# Fitting a minibinder to the RelE toxin

How can one small protein cover a hydrophobic patch while also satisfying the polar groups around it? This site on the addiction module toxin RelE from Lactobacillus poses that problem: aliphatic and aromatic side chains lie among aspartates, a histidine, a lysine and exposed backbone. Burying these polar groups strips them of water, a cost that new partners must repay.

Target sequence: MCKKKLKFEMYERLNGHNEFYEYLNSLTVKEQAKLLSLIKQVELNGISVAVQQHWIGVIDSDIFKLRARFSNKRMRGLYFHVDDGKYVITHGFSKTTKKMPLRENKHAHDIRNEYYERKNYE

Starting binder, 78 residues: SKREEVKERLREILAEQGKSLSDSQLDEVVDRIGARYRRFSDESLKQRLAEVLLQFGVSVSEETISELYEELKKYFDQ

The two are predicted to dock like this:
């Protein structure tokens, strides 16, 4: 069994929604497999390889994106780094234009804020 | 200063790979890695270093990340 260099977790909102899971369920089986395989490759190979392979990209100083494609479906998962080797995926969406939708960037930040507000309770 | 010395070592390593960062970007690298030093593992800090470089438009090999990190580690351990 190969050792992972990092771990992605899917965030569950305070309202009980796992938005990335819901996005995955909206995809075909082949699309799901491609996106999950991409995430696994990042976990196994690390960030430096993922950068060079264009599997990830930058949104801003806090938010990054996972990129997968199957046929004409351009799939994205937004994420942030939270702890030693631990990353949290906020949600997923399908990209329809070249430009990142501003709404999705804001949503990832809202989730990140919620994540840290919950951690402060603990 | 020790800080300027480590920044110059990072600049040299990056230059060998045809890459560069501004002085303020090098400061950010030192600060962002330092903020997690001692709390995070070496491997996690290398992953973070690759992320910080990506944010500045720089991509380098895993070997170069290790080389950069070793210089940062020397600086933080002083």
């Amino acid at each position: 069994m190969c050792k992972k260099k990092l771990k992605f977790e899917m965030y569950e909102r305070l309202n009980g929604h796992n938005e990335f899971y819901e996005y995955l369920n909206s995809l075909t089986v082949k699309e799901q497999a491609k996106l999950l395989s991409l995430i696994k490759q990042v976990e196994l190979n690390g960030i430096s390889v993922a950068v060079q392979q264009h599997w990830i990209g930058v949104i801003d100083s806090d938010i990054f994106k996972l990129r997968a494609r199957f046929s004409n479906k351009r799939m994205r998962g937004l994420y942030f780094h939270v702890d030693d080797g631990k990353y949290v995926i906020t949600h997923g969406f399908s990209k329809t234009t070249k430009k990142m939708p501003l709404r999705e960037n804001k949503h990832a930040h809202d989730i990140r804020n919620e994540y840290y507000e919950r951690k402060n309770y603990e | 200063s020790k800080r300027e010395e480590v920044k110059e070592r990072l600049r040299e390593i990056l230059a060998e790979q045809g890459k560069s960062l501004s002085d303020s970007q090098l400061d950010e690298v030192v600060d962002r890695i330092g903020a997690r030093y001692r709390r995070f593992s070496d491997e996690s800090l290398k992953q973070r270093l690759a992320e910080v470089l990506l944010q500045f438009g720089v991509s380098v090999s895993e070997e170069t990340i290790s080389e950069l990190y070793e210089e940062l580690k020397k600086y933080f351990d002083q």

The binder meets the site mainly through helix 3 and its flanking loops. Each variant is made from, and compared with, the best design so far, called the working design. All complexes here are modelled, so structures and binding outcomes alike are predictions rather than measurements.

## 1. Arginine 48 to phenylalanine

With arginine 48 changed to phenylalanine, the interface is predicted to become stronger. Both side chains rest against target His81 from helix 3, but an aromatic ring may suit the histidine better than a flexible, charged chain. The gain comes although binder Gln47 loses its packing against target Ile47, and binder Ser59 its hydrogen bond to target Gln52. Phe48 enters the working design.

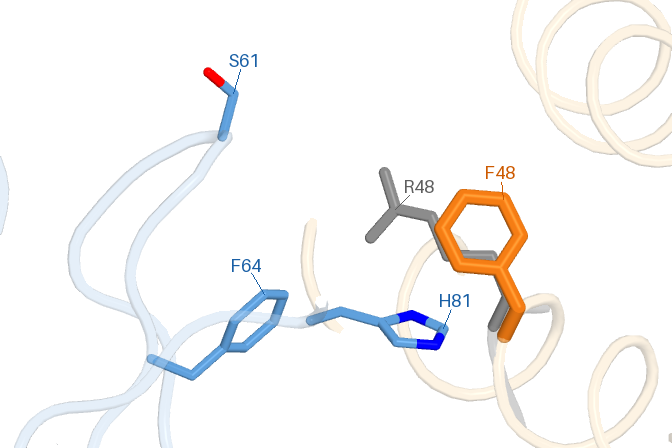
Arginine 48 to phenylalanine near target Ser61, Phe64 and His81, with the old side chain gray, the new one orange and target residues blue. Each close-up shows one of several predicted models, with close polar atoms joined by dashes; the text counts only contacts that most of the models share.

## 2. Serine 59 to isoleucine

For serine 59 to isoleucine, the model expects binding to fall sharply. This loop serine only grazes target Val51 and Gln52, yet the variant cannot be placed reliably. Such slight contacts do not explain the loss.

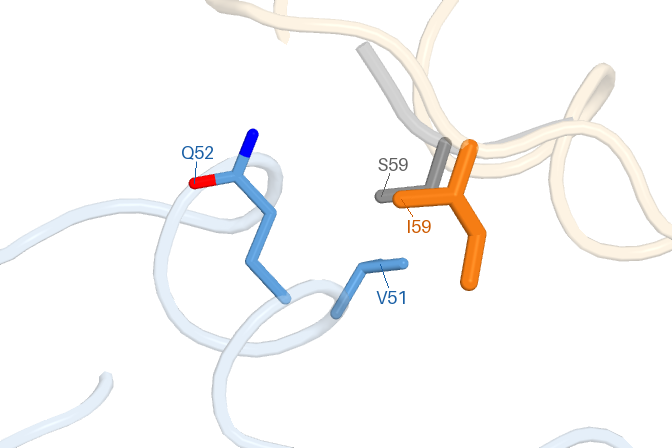
Serine 59 to isoleucine beside target Val51 and Gln52.

## 3. Glutamine 47 to tyrosine, glutamate 51 to aspartate

The variant combining glutamine 47 to tyrosine with glutamate 51 to aspartate loses much of its predicted affinity. On helix 3, Gln47 touches target Leu6 and hydrogen-bonds to the target's Ile47 backbone, while Glu51 meets target Phe64 and hydrogen-bonds to target His81. No dependable complex emerges after the change. Tyrosine may be too bulky or aspartate too short, but their effects cannot be separated.

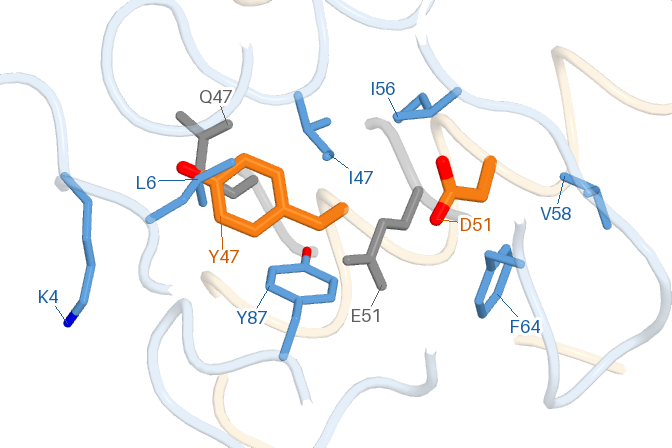
Glutamine 47 to tyrosine and glutamate 51 to aspartate among target Leu6, Ile47, Phe64 and Tyr87.

## 4. Serine 41 to asparagine, phenylalanine 48 to threonine

Under serine 41 to asparagine and phenylalanine 48 to threonine, the modelled interface weakens. The loop serine's hydrogen bond to target Asp84 disappears, and threonine scarcely reaches target His81, where the ring rested. Either loss could be responsible.

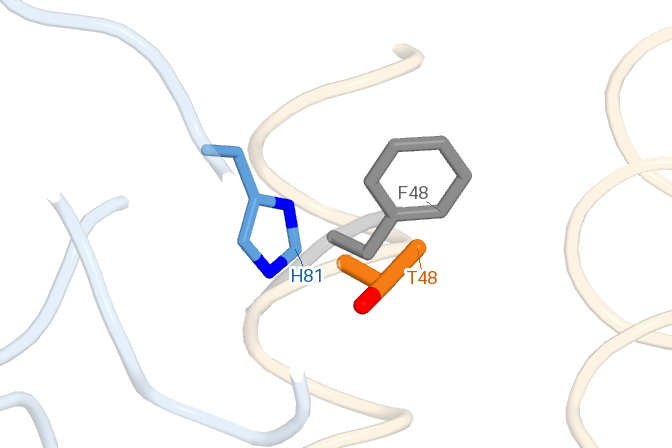
Phenylalanine 48 to threonine beside target His81.

## 5. Glutamate 62 to glutamine

For glutamate 62 to glutamine, binding is expected to fall. Glu62, on binder helix 4, forms a salt bridge with target Lys5, whereas glutamine lies against target Val49. The two are similar in size, which points to the lost charge. Renewed packing of binder Gln47 against target Ile47 does not compensate.

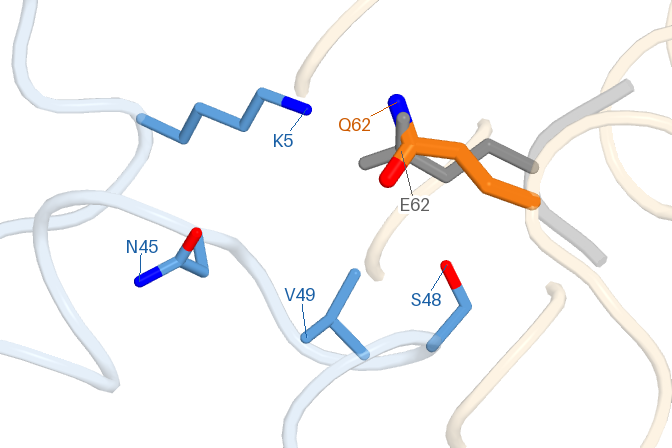
Glutamate 62 to glutamine with target Lys5, Asn45, Ser48 and Val49.

## 6. Glutamate 51 to lysine

The glutamate 51 to lysine variant suffers a large loss of computed affinity. Glutamate lies against target Phe64 and hydrogen-bonds to target His81. Lysine reverses the charge and cannot accept a hydrogen bond, which may be why the model finds no convincing fit.

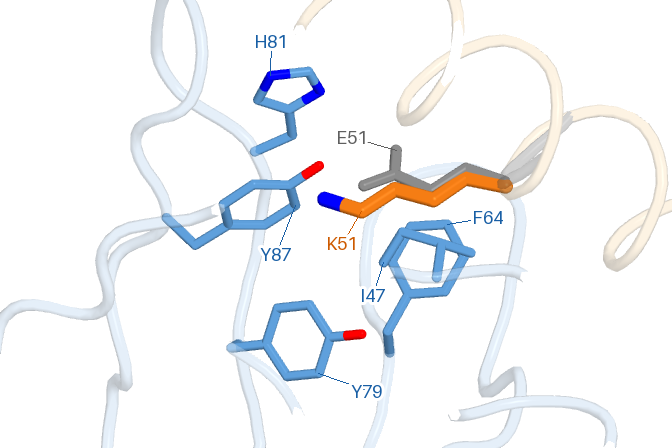
Glutamate 51 to lysine, overlaid on the earlier design's pose, near target Phe64, His81 and Tyr87.

## 7. Valine 60 to histidine

With valine 60 changed to histidine, the interface is predicted to weaken. This loop valine only brushes target Ser48 and Gln52, and the variant's placement is uncertain. The contacts offer no clear cause.

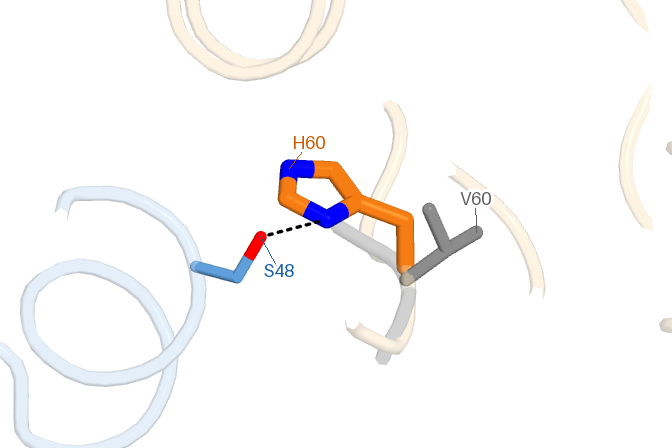
Valine 60 to histidine beside target Ser48.

## 8. Glutamate 43 to threonine, serine 59 to aspartate

For glutamate 43 to threonine with serine 59 to aspartate, expected binding drops steeply. Glu43 on helix 3 hardly meets target Lys5, and binder Ser59 is similarly peripheral, yet no reliable complex results. Both variants that replace Ser59 fare badly, suggesting a role in loop shape, though here either mutation could matter.

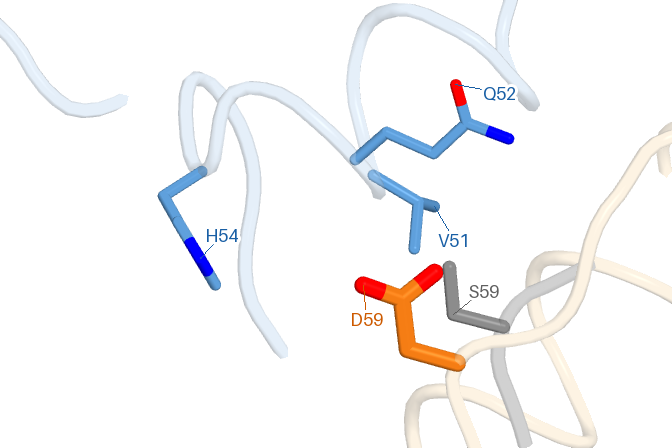
Serine 59 to aspartate near target Val51, Gln52 and His54.

## 9. Glutamate 62 to tryptophan

The glutamate 62 to tryptophan variant loses predicted affinity. The salt bridge to target Lys5 goes and the binder docks differently, with tryptophan hydrogen-bonding to target Glu12 and lying against target Asn18 and Tyr21. These contacts belong to another arrangement, so they cannot be read as additions to the old interface.

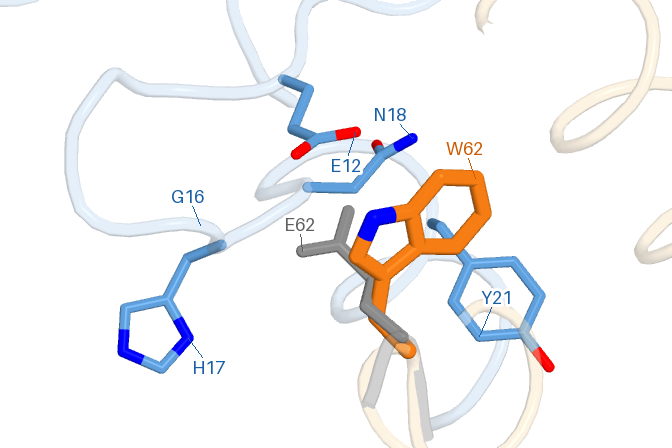
Glutamate 62 to tryptophan, with the old binder overlaid on the new pose, near target Glu12, Asn18 and Tyr21.

## 10. Valine 60 to glutamine

Under valine 60 to glutamine, the computed interface becomes weaker. Both residues merely skim target Ser48 and Gln52, so contacts leave the result unexplained. Since histidine also does worse, valine's compact, branched shape may support the binder's own loop.

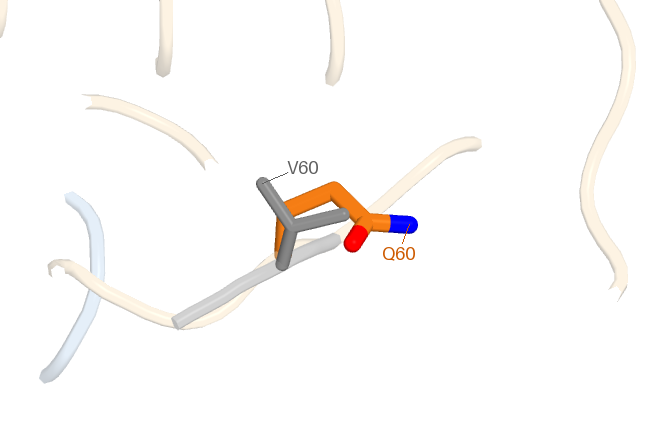
Valine 60 to glutamine, with no target residue close enough to draw.

## 11. Glutamine 55 to glutamate

For glutamine 55 to glutamate, the model expects a large fall in binding. From helix 3, glutamine nestles against target Val58, Ser61 and Phe64 and hydrogen-bonds to the target backbone at Asp60 and Ser61. The variant has no trustworthy placement. Glutamate keeps the shape but loses the amide donor and brings negative charge toward an acidic loop, both plausible penalties.

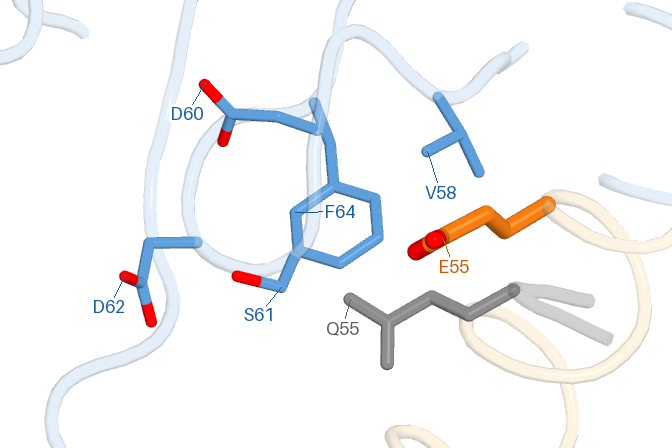
Glutamine 55 to glutamate among target Val58, Asp60, Ser61, Asp62 and Phe64.

## 12. Phenylalanine 40 to tryptophan

The phenylalanine 40 to tryptophan variant gains greatly in predicted affinity. In the loop before helix 3, phenylalanine lies against target Asp83 and Asp84. Tryptophan keeps both contacts and also reaches target His81, so its broader ring probably covers this surface more fully. Trp40 joins Phe48 in the working design.

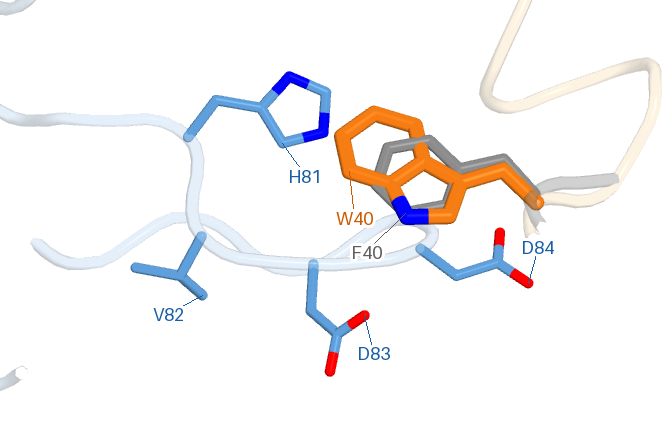
Phenylalanine 40 to tryptophan beside target His81, Val82, Asp83 and Asp84.

## 13. Alanine 50 to phenylalanine

With alanine 50 changed to phenylalanine, the modelled interface becomes much weaker. Alanine on helix 3 touches target Ile47, and the ring adds target Ser48. Elsewhere, binder Arg32 gains a hydrogen bond to the target's Ser61 backbone, and binder Trp40 reaches target Val82. However, binder Gln47 and Val60 lose their hydrogen bonds to target Ile47 and Ser48, and binder Leu54 leaves target Phe64. The extra bulk seems to shift the helix out of its close fit.

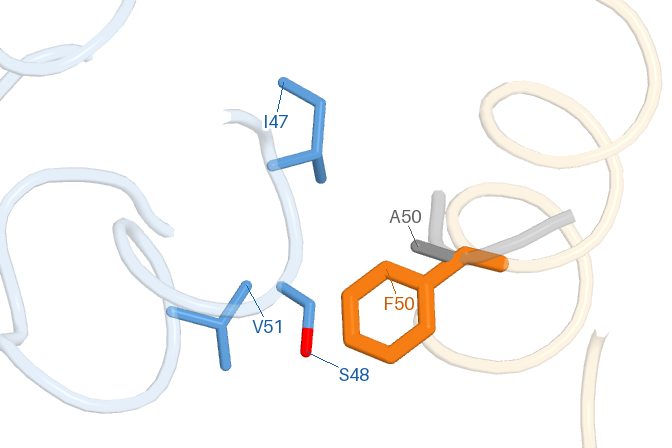
Alanine 50 to phenylalanine near target Ile47, Ser48 and Val51.

## 14. Serine 41 to alanine

For serine 41 to alanine, binding is predicted to decline. The backbone hydrogen bond to target Asp84 survives, but the side-chain bond vanishes with the hydroxyl. Binder Val60 also loses its backbone bond to target Ser48, so the cost may not be wholly local.

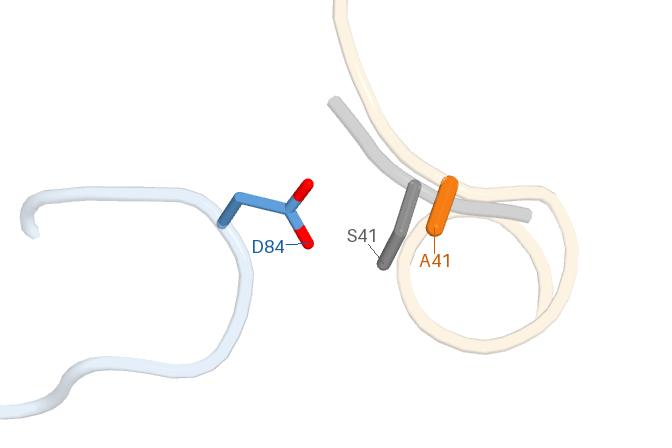
Serine 41 to alanine beside target Asp84.

## 15. Tryptophan 40 to serine, glutamine 47 to tryptophan

The variant pairing tryptophan 40 to serine with glutamine 47 to tryptophan loses much of its computed affinity. One mutation removes the ring covering target His81, Asp83 and Asp84; the other replaces the amide bonded to the target's Ile47 backbone. The model cannot settle on a complex, and either change could account for that.

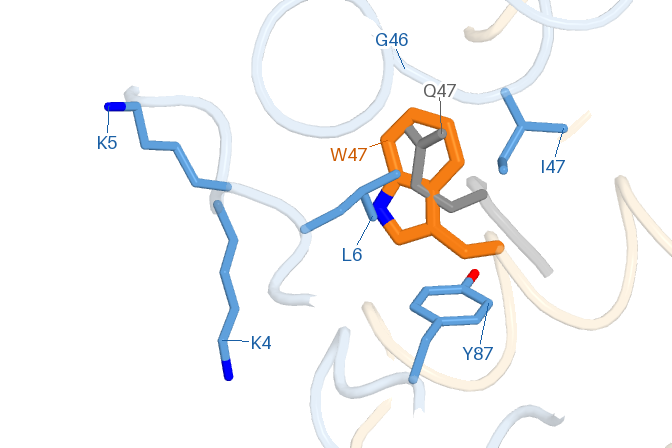
Glutamine 47 to tryptophan near target Leu6, Gly46, Ile47 and Tyr87.

## 16. Serine 44 to aspartate

Under serine 44 to aspartate, the interface is expected to weaken. This helix 3 serine hydrogen-bonds to target Asp84 and the target's Gly85 backbone. Aspartate makes only glancing contact, probably because the two carboxylates repel. Binder Trp40 and Ser41 also lose contacts with target Asp84, and binder Gln47 parts from target Leu6.

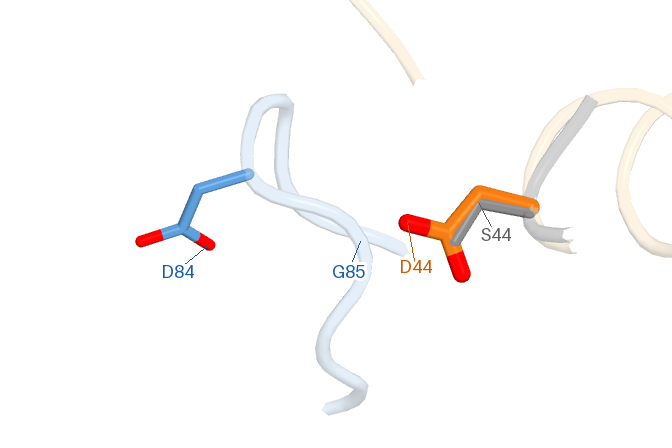
Serine 44 to aspartate beside target Asp84 and Gly85.

## 17. Tryptophan 40 to arginine

For tryptophan 40 to arginine, the model expects binding to fall a long way. A positive charge might seem suited to target Asp83 and Asp84, yet the variant finds no secure placement. Broad aromatic packing across these residues and target His81 appears to matter more than opposite charge.

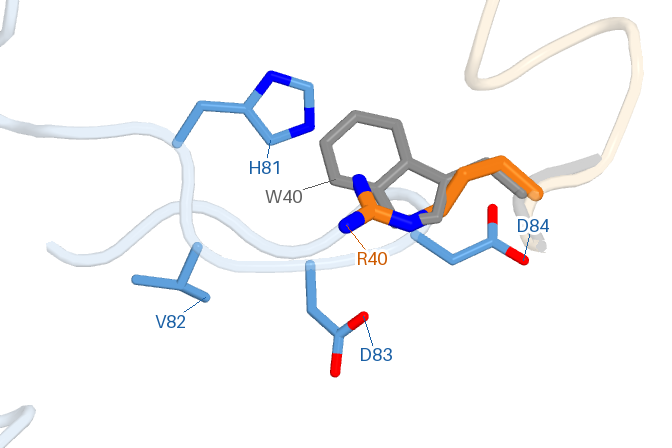
Tryptophan 40 to arginine, overlaid on the earlier design's pose, near target His81, Asp83 and Asp84.

## 18. Leucine 54 to phenylalanine, glutamate 62 to asparagine

The variant combining leucine 54 to phenylalanine with glutamate 62 to asparagine gains predicted affinity. On helix 3, the ring keeps leucine's contacts with target Val51, Ile56 and Val58 and exchanges target Phe64 for Gly57. Asparagine gives up the salt bridge to target Lys5 and only grazes target Asn45, Ser48 and Val49. Better hydrophobic coverage may outweigh the lost charge pair, but neither mutation is tested alone. Both enter the working design.

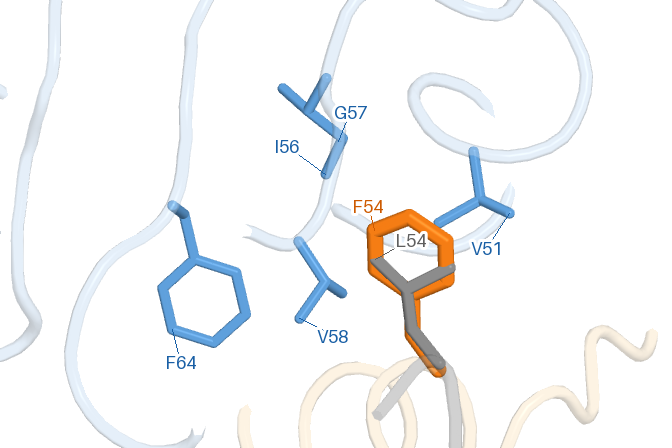
Leucine 54 to phenylalanine among target Val51, Ile56, Gly57, Val58 and Phe64.

## The final design

The best design overall carries Trp40, Phe48, Phe54 and Asn62. It is predicted to bind far better than the start, and its interface is modelled with confidence.

Final sequence: SKREEVKERLREILAEQGKSLSDSQLDEVVDRIGARYRRWSDESLKQFLAEVLFQFGVSVSNETISELYEELKKYFDQ

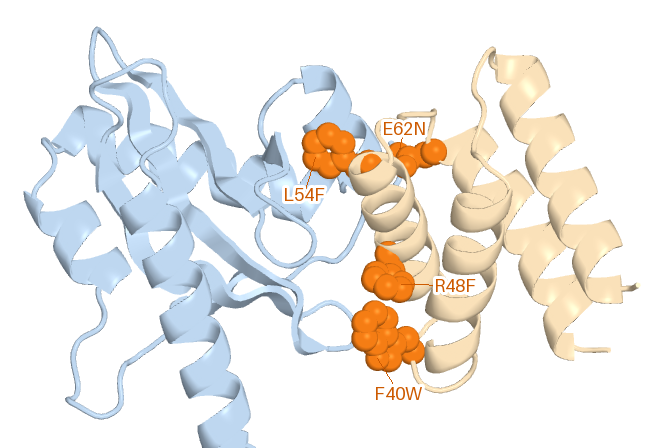
The final complex, with the target pale blue, the binder pale orange and side chains that differ from the start as orange spheres.

## What this target wants from a binder

The predictions favor aromatic rings at particular binder positions: tryptophan at 40 across target His81, Asp83 and Asp84, and phenylalanine at 48 against target His81. Position 54 suits a hydrophobic side chain over target Val51, Ile56 and Val58. Phenylalanine is favored there together with asparagine at 62, although glutamate at 62 beats both replacements tested alone.

Around these rings, they favor precise polar partners: serines at 41 and 44 for target Asp84, glutamines at 47 and 55 for the target backbone, and glutamate at 51 for target His81 and Tyr87. They also favor keeping binder Ser59 and Val60, despite their light contacts. The changes to avoid, by these predictions, are bulk at 50, negative charge at 44 or 55, and positive charge at 40 or 51.